The target is a PRC-barrel domain-containing protein from Leptospira, or possibly one domain of it.

Its sequence is: MILFADKEKELKDSKSFWACLGRNVLSKSGENSGRLIDVRILSGNLSGILVLKGFRKIYFSKEYLKSDSKERILLKIDPPSNLLGKRVYDKNARLLGSVVSIQVAPGTSKLVRFWVRKFPFSPKIEFYPEDIETSIKNVLLKKDYAKRK

The starting binder, a 75-residue minibinder with two helices, is: SEEEITQKLLDEYIAELKARFKANYEKFGREYKAAGETPEAKEEFYRKLNAQNSKDDDELLKKYRKKLAEALAAQ

Predicted complex (target, then binder):
Amino acid sequence: MILFADKEKELKDSKSFWACLGRNVLSKSGENSGRLIDVRILSGNLSGILVLKGFRKIYFSKEYLKSDSKERILLKIDPPSNLLGKRVYDKNARLLGSVVSIQVAPGTSKLVRFWVRKFPFSPKIEFYPEDIETSIKNVLLKKDYAKRK
Amino acid sequence: SEEEITQKLLDEYIAELKARFKANYEKFGREYKAAGETPEAKEEFYRKLNAQNSKDDDELLKKYRKKLAEALAAQ
Repeated sequence: MILFADKEKELKDSKSFWACLGRNVLSKSGENSGRLIDVRILSGNLSGILVLKGFRKIYFSKEYLKSDSKERILLKIDPPSNLLGKRVYDKNARLLGSVVSIQVAPGTSKLVRFWVRKFPFSPKIEFYPEDIETSIKNVLLKKDYAKRK
Repeated sequence: SEEEITQKLLDEYIAELKARFKANYEKFGREYKAAGETPEAKEEFYRKLNAQNSKDDDELLKKYRKKLAEALAAQ
């Protein structure tokens, strides 16, 4: 979903749009938040961007954008979509899988829950923000998930 | 590694997306010029371009999600 500007000069400069496609998007902490795949323009002004992380589409309205550069875009926040693709370990460092999807509360950047899958096509395991101990490079959970008792 | 596979497939997806978007831009751009470059033709150009680019992107995402699942299963 891509919107071009309406001005004749913008049609002439269409090659600059191709250079922007695929730009890295970095969060406030400098973490990889994905790759730019679209911009949304409203009334001639940027209103937001569409980003692909873990082959999932994430929309960031312009309020979350800090700056644009020739190679990357900076966000004002560390979005929960940063979790996508991270390896997940329990408190005993057992690998539970990787984050395959998330749910964010509508109209916010608040994480509601996320799903972890160890292998392609294996069942998804559901977790919540309160289960996370740390999520900087990998996700470490607070509990031991090998046993229920 | 899973991250290397994912990044390689993402680069491939981006390259294909760029190629499709360029082809669509050129196709509808020719229609725009043939229509006389009026404001109405310009609106129709962007409407058609955005619709087709969205459709092509959906097809590419489906393709690459499948390629990723297959590549990870083969590991």

The site includes the target's helical residues Lys7, Leu11 and Trp18, its loop residues Leu21 and Phe55, and strands carrying Arg35, Ile37, Asp38, Leu52 and Lys57. All structures here are predicted, and each binding outcome is computed from them rather than measured. Every mutant of the binder is made from, and compared with, the best design so far, called the parent.

What happens with valine in place of Lys18 and glutamine in place of Lys42?

The modelled interaction gets much weaker. In the parent, Lys18 on helix 1 rests against target Leu21 and hydrogen bonds to its backbone, while Lys42 on helix 2 lies against target Lys7. Shorter, neutral side chains may miss these partners, but the mutant cannot be placed reliably enough to tell.

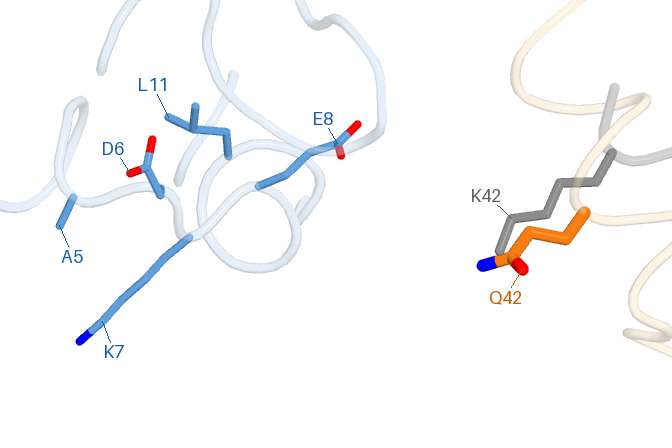
Glutamine (orange) in place of Lys42 (gray), with target residues including Lys7, Glu8 and Leu11 in blue. Each close-up shows one of several predicted models, with close polar atoms joined by dashes; the text counts only contacts that most of the models share.

How about valine in place of Leu10 and tyrosine in place of Lys42?

This mutant ranks far worse, and its position on the target is uncertain. Leu10, on helix 1, touches target Arg35 and Phe55 in the parent. Valine could leave a gap there, or tyrosine could fit poorly beside target Lys7.

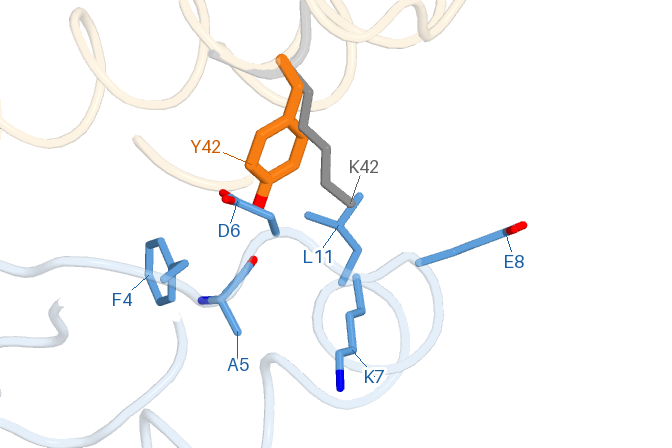
Tyrosine in place of Lys42, overlaid on the parent's pose near target Phe4, Lys7 and Leu11.

What does glutamine in place of Phe21 do alongside tyrosine in place of Lys42?

The calculation strongly disfavors the pair and finds no dependable binding mode. Phe21 gives helix 1 a hydrophobic contact with target Leu21, for which a polar amide is probably a poor substitute, though the tyrosine may share responsibility.

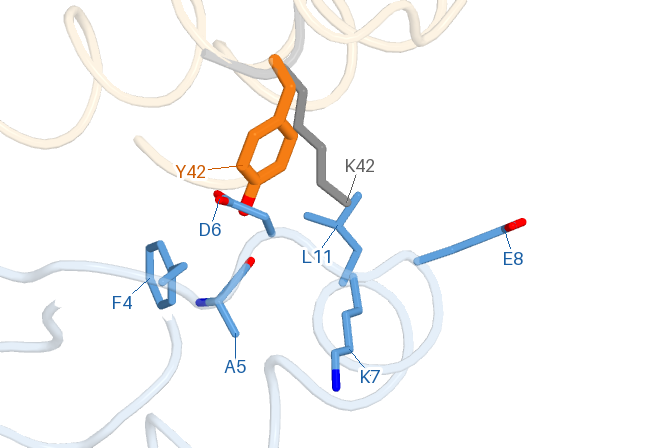
Tyrosine in place of Lys42, set on the parent's pose beside target Lys7, Glu8 and Leu11.

What comes of arginine in place of Lys18 and histidine in place of Lys42?

These mutations are expected to reduce affinity sharply. Arginine keeps the positive charge near target Leu21, while histidine is shorter than lysine and mostly neutral. No reliable complex emerges. Every mutant so far removes Lys42, which suggests that it matters, although none changes it alone.

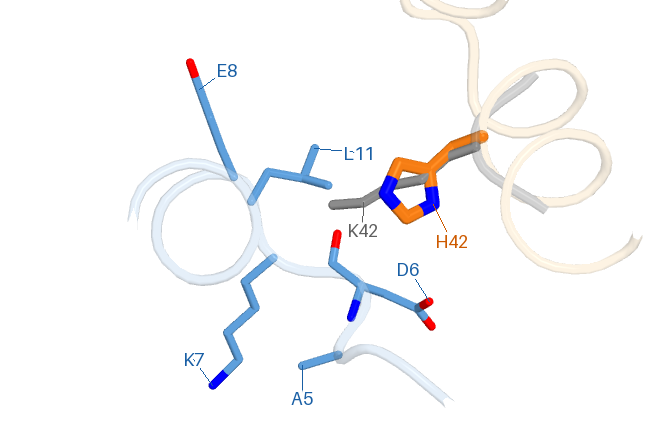
Histidine in place of Lys42, overlaid on the parent's pose near target Asp6, Lys7 and Glu8.

How does the binder fare with tyrosine in place of Leu9 and serine in place of Leu72?

It ranks about the same, so the parent stays. Leu9 on helix 1 sits against target Phe55, which tyrosine only grazes. Leu72, near the end of helix 2, has no steady partner, and serine just brushes target Pro120. The binder also shifts, and its Tyr25 and Phe45 lose hold of target Leu11. The contacts do not explain why this costs so little.

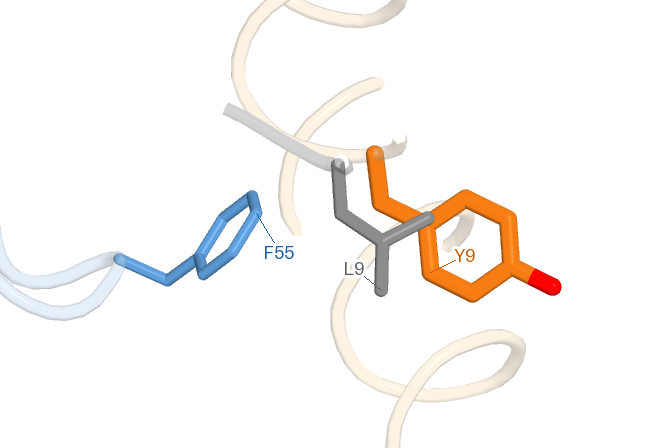
Tyrosine in place of Leu9, with target Phe55.

What follows from glutamate in place of both Asp11 and Ile14?

Predicted binding is far weaker, with no trustworthy placement. On the parent's helix 1, Asp11 forms a salt bridge with target Arg35, and Ile14 covers target Gly22. Glutamate could in principle keep the bridge, but at position 14 it may push a charge into a snug contact better suited to a hydrophobic residue.

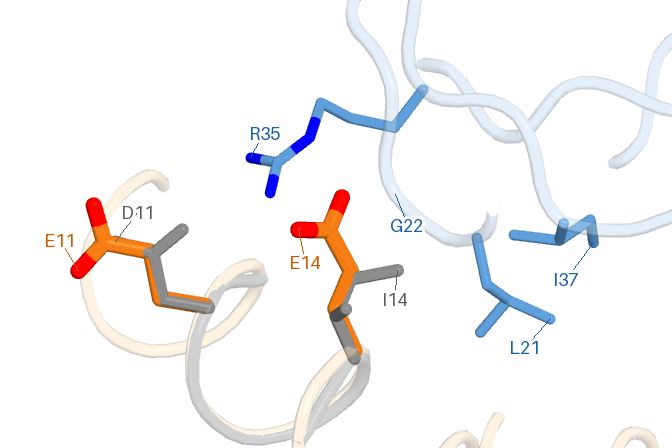
Glutamate in place of Asp11 and Ile14, on the parent's pose with target Leu21, Gly22, Arg35 and Ile37.

What is the effect of valine in place of Tyr25 and aspartate in place of Tyr46?

The mutant is heavily disfavored by the calculation. Tyr25 on helix 1 contacts target Leu11, Ser14 and Trp18 and hydrogen bonds to the backbone of that leucine, which Tyr46 on helix 2 lightly touches. Removing both rings plausibly uncovers this target helix, though the new contacts are unresolved.

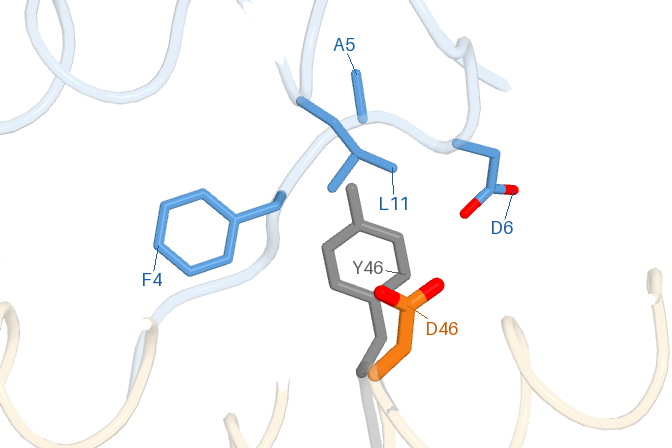
Aspartate in place of Tyr46, overlaid on the parent's pose near target Phe4, Asp6 and Leu11.

And valine in place of both Leu49 and Asn50?

That ranks far worse and yields no convincing complex. Neither helix 2 residue touches the target steadily in the parent, so lost contacts offer no explanation. Valine branches close to the backbone, and two in a row may destabilize the helix.

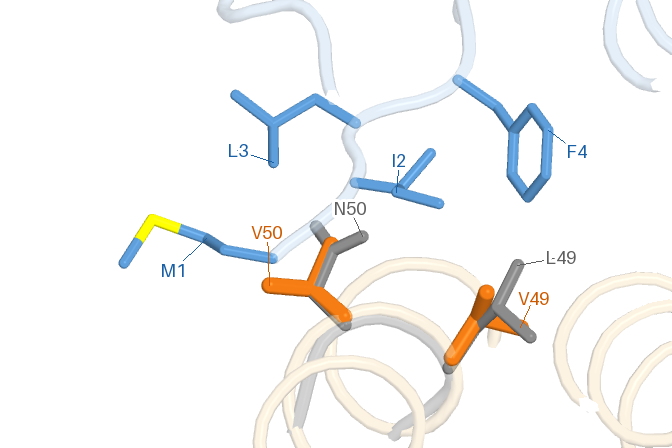
Valine in place of Leu49 and Asn50, on the parent's pose with target Met1 through Phe4.

What happens with leucine in place of Thr6 and leucine in place of Tyr64?

The modelled interaction gets weaker, and the pose becomes uncertain. Thr6 on helix 1 skims target Phe55, while Tyr64 on helix 2 presses against it. Leucine at position 64 may cover that ring less well than an aromatic side chain does.

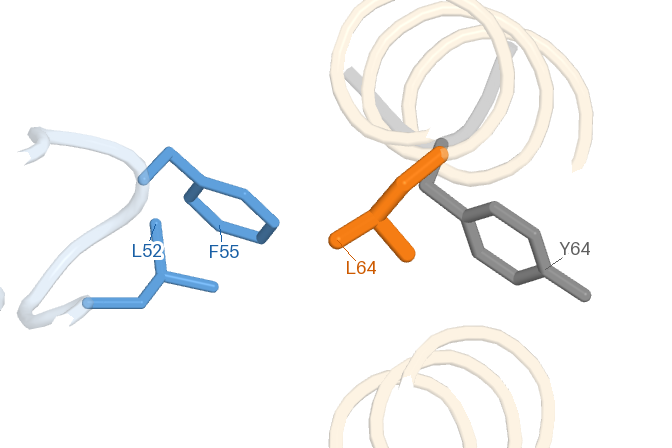
Leucine in place of Tyr64, with target Leu52 and Phe55.

How about tyrosine in place of Lys42 and asparagine in place of Tyr46?

A large loss of affinity is expected. These residues sit a turn apart on helix 2, facing target Lys7 and Leu11 respectively. Moving the aromatic ring from one position to the other seems not to preserve the fit, although no dependable structure shows why.

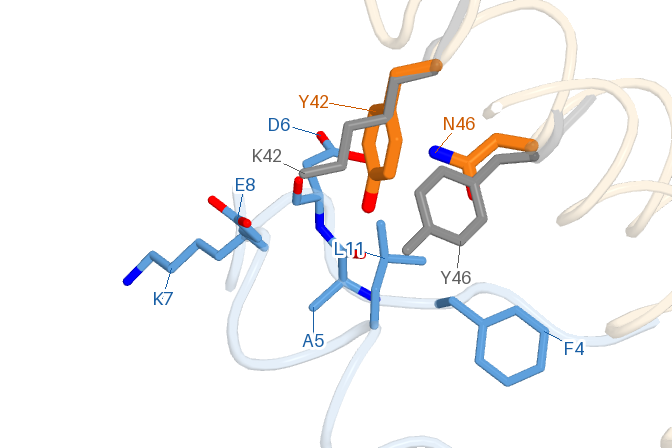
Tyrosine in place of Lys42 and asparagine in place of Tyr46, on the parent's pose near target Lys7 and Leu11.

What do tryptophan in place of Asp11 and serine in place of Ile14 bring?

They bring a much worse ranking and an unsettled pose. Tryptophan cannot form the salt bridge with target Arg35, and serine offers little surface to target Gly22. Both mutants at these positions make residue 14 polar, hinting that it should stay hydrophobic, but both also remove Asp11.

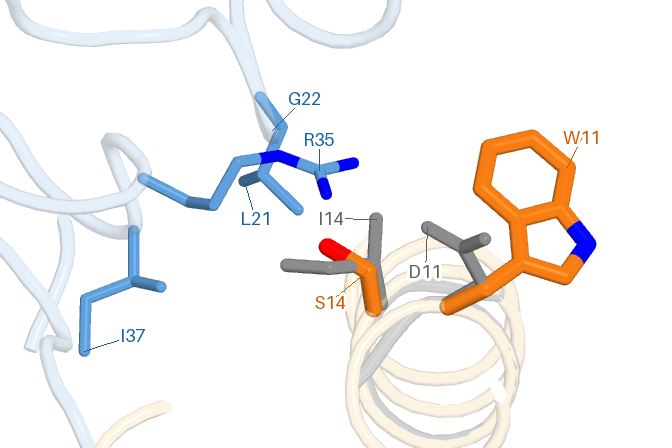
Tryptophan in place of Asp11 and serine in place of Ile14, on the parent's pose near target Gly22 and Arg35.

What comes of methionine in place of Leu10 and tryptophan in place of Leu72?

Predicted binding is essentially unchanged, and neither mutation is kept. Methionine retains leucine's contacts with target Arg35 and Phe55 and adds target Leu52. Tryptophan gives the previously unengaged position 72 a footing on target Ser98, Val100, Arg117 and Pro120. However, the binder's Tyr25 and Phe45 again let go of target Leu11, perhaps cancelling the gains.

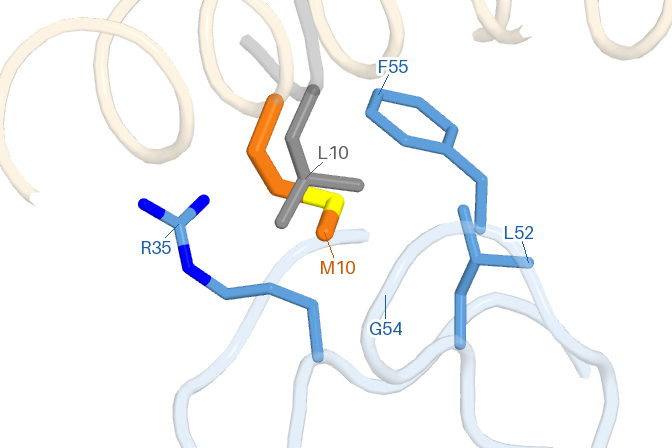
Methionine in place of Leu10, with target Arg35, Leu52 and Phe55.

What about phenylalanine in place of Leu61 and isoleucine in place of Leu68?

The calculation strongly disfavors this mutant and cannot seat it with confidence. On the parent's helix 2, Leu61 meets target Leu52 and Lys57, and Leu68 meets target Phe55. Both replacements are hydrophobic, so the problem is probably one of shape.

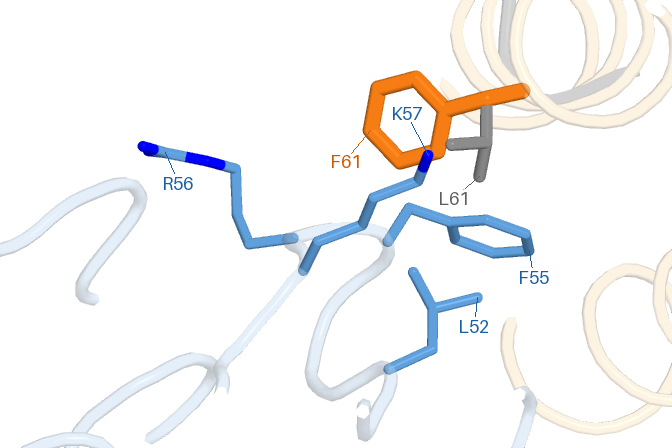
Phenylalanine in place of Leu61, overlaid on the parent's pose near target Leu52, Phe55 and Lys57.

How does alanine in place of Leu61 fare with lysine in place of Leu72?

The pair ranks far worse, leaving the starting design as the parent. With no reliable pose, the cause is open, but alanine is probably too short to reach target Leu52 and Lys57. Position 72 is the less likely culprit, since it varies in two mutants that match the parent.

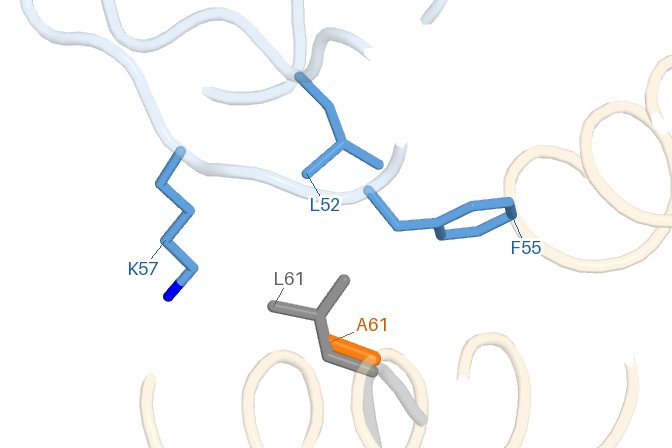
Alanine in place of Leu61, set on the parent's pose beside target Leu52, Phe55 and Lys57.

What happens with valine in place of both Lys18 and Asp57?

The modelled interaction gets stronger, and this mutant becomes the parent. Val18 still rests on target Leu21, without the backbone hydrogen bond. On helix 2, Val57 trades a salt bridge with target Lys57 for glancing contacts with that lysine and target Ile37 and Leu50. Elsewhere, the binder's Thr6 and Leu61 settle onto target Phe55, and its Ile14 onto target Arg35.

Closer packing may outweigh the lost polar bonds. Val18 also appears in the first mutant, so that loss may stem from changing Lys42, or from lacking Val57.

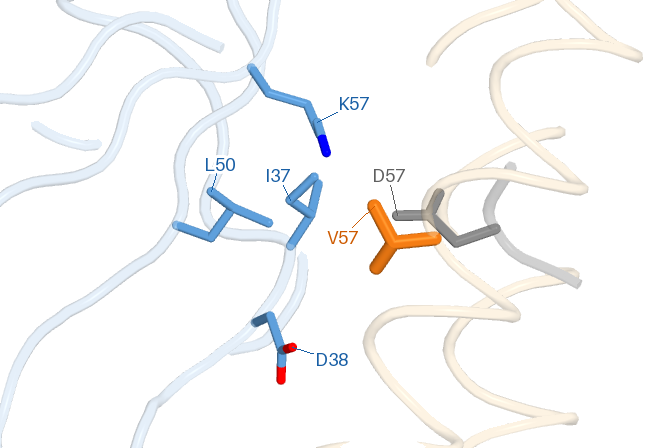
Valine in place of Asp57, with target Ile37, Asp38, Leu50 and Lys57.

What follows from aspartate in place of Phe21 and leucine in place of Tyr25?

Affinity is expected to fall steeply, so the parent stands. In this parent, both rings lean on target Trp18, and Phe21 also covers target Leu21. The mutant's placement is unclear, but burying a carboxylate against these hydrophobic residues would probably be costly.

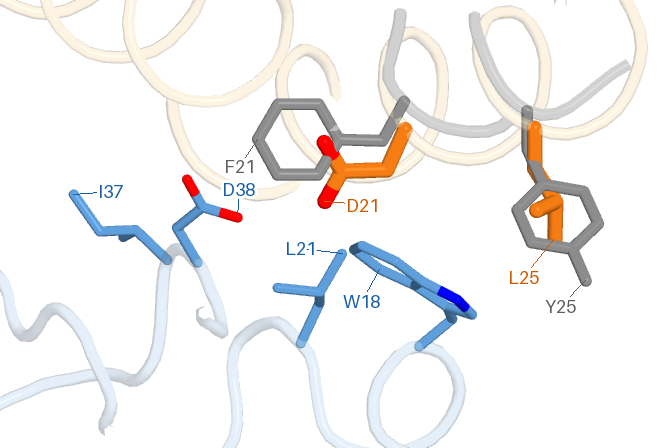
Aspartate in place of Phe21 and leucine in place of Tyr25, on the parent's pose near target Trp18 and Leu21.

What is the effect of glutamine in place of Glu3 and tyrosine in place of Phe21?

This mutant is favored by the calculation, and both mutations carry forward. Glu3, at the start of helix 1, has no steady partner, whereas glutamine hydrogen bonds to target Arg87 and the backbone of target Gly85. Tyrosine preserves the ring contacts with target Trp18 and Leu21.

The pose shifts too. Binder Tyr25 leaves target Trp18 as binder Asn53 reaches it, binder Ser54 hydrogen bonds to target Asp38, and binder Ala73 meets target Phe121. The new hydrogen bonds may help, but neither mutation can be credited alone.

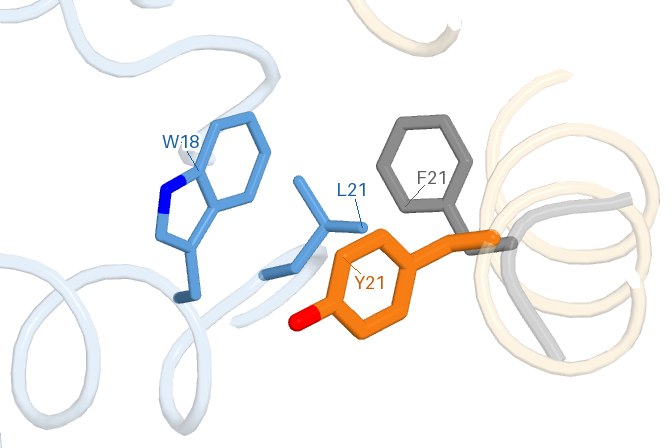
Tyrosine in place of Phe21 beside target Trp18 and Leu21, with the earlier binder overlaid on the mutant's pose.

How about valine in place of Leu10 and glutamine in place of Asn50?

The mutant ranks better and replaces the parent. Val10 keeps target Phe55 but loses target Leu52. In the outgoing parent, Asn50 touches and hydrogen bonds to target Trp18; glutamine gives up that bond, stays against the ring and extends to target Ile41. Binder Ala73 parts from target Phe121. Glutamine's longer reach may account for the gain, though it is not tested alone. Val10, earlier part of a much weaker predicted binder, is evidently acceptable in this setting.

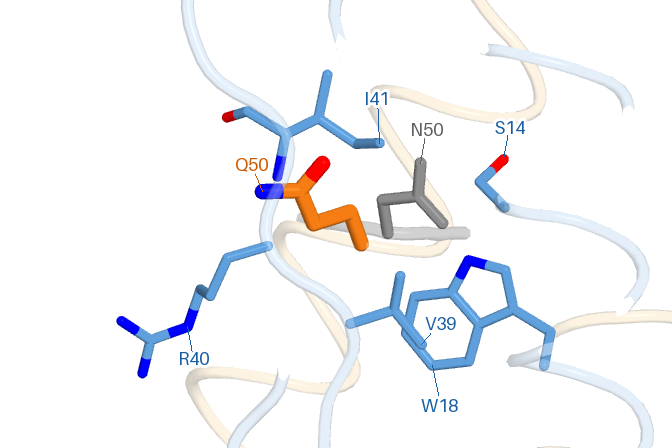
Glutamine in place of Asn50, with target Trp18, Val39, Arg40 and Ile41.

That mutant is the best design overall, ranking far better than the start and with a confidently predicted interface. Its new residues are Gln3, Val10, Val18, Tyr21, Gln50 and Val57.

Its sequence is: SEQEITQKLVDEYIAELVARYKANYEKFGREYKAAGETPEAKEEFYRKLQAQNSKDVDELLKKYRKKLAEALAAQ

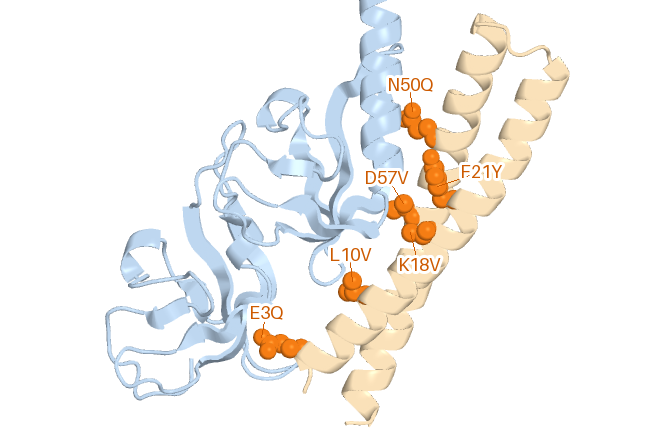
The whole final complex, with the target pale blue, the binder pale orange and side chains that differ from the start as orange spheres.

What does this target want from a binder?

The predictions favor a largely hydrophobic collar around target Phe55, built from binder Thr6, Leu9, Val10, Tyr13, Leu61, Tyr64 and Leu68. They also favor aliphatic side chains at binder positions 14, 17, 18 and 57, over target Leu21, Gly22 and Ile37, with an aromatic ring at 21 and glutamine at 50 against target Trp18.

Polar partners complete the modelled interface. Binder Asp11, Glu43 and Asp58 form salt bridges with target Arg35, Lys7 and Lys57 respectively. Hydrogen bonds link binder Gln3 to target Arg87, binder Asn53 and Ser54 to target Asp38, and binder Arg65 to the backbone of target Phe55.

The calculations disfavor mutants that replace Lys42 or Tyr46, make position 14 polar, remove the ring at 21, 25 or 64, or resize Leu61. Because the mutations all come in pairs, each of these preferences remains an inference.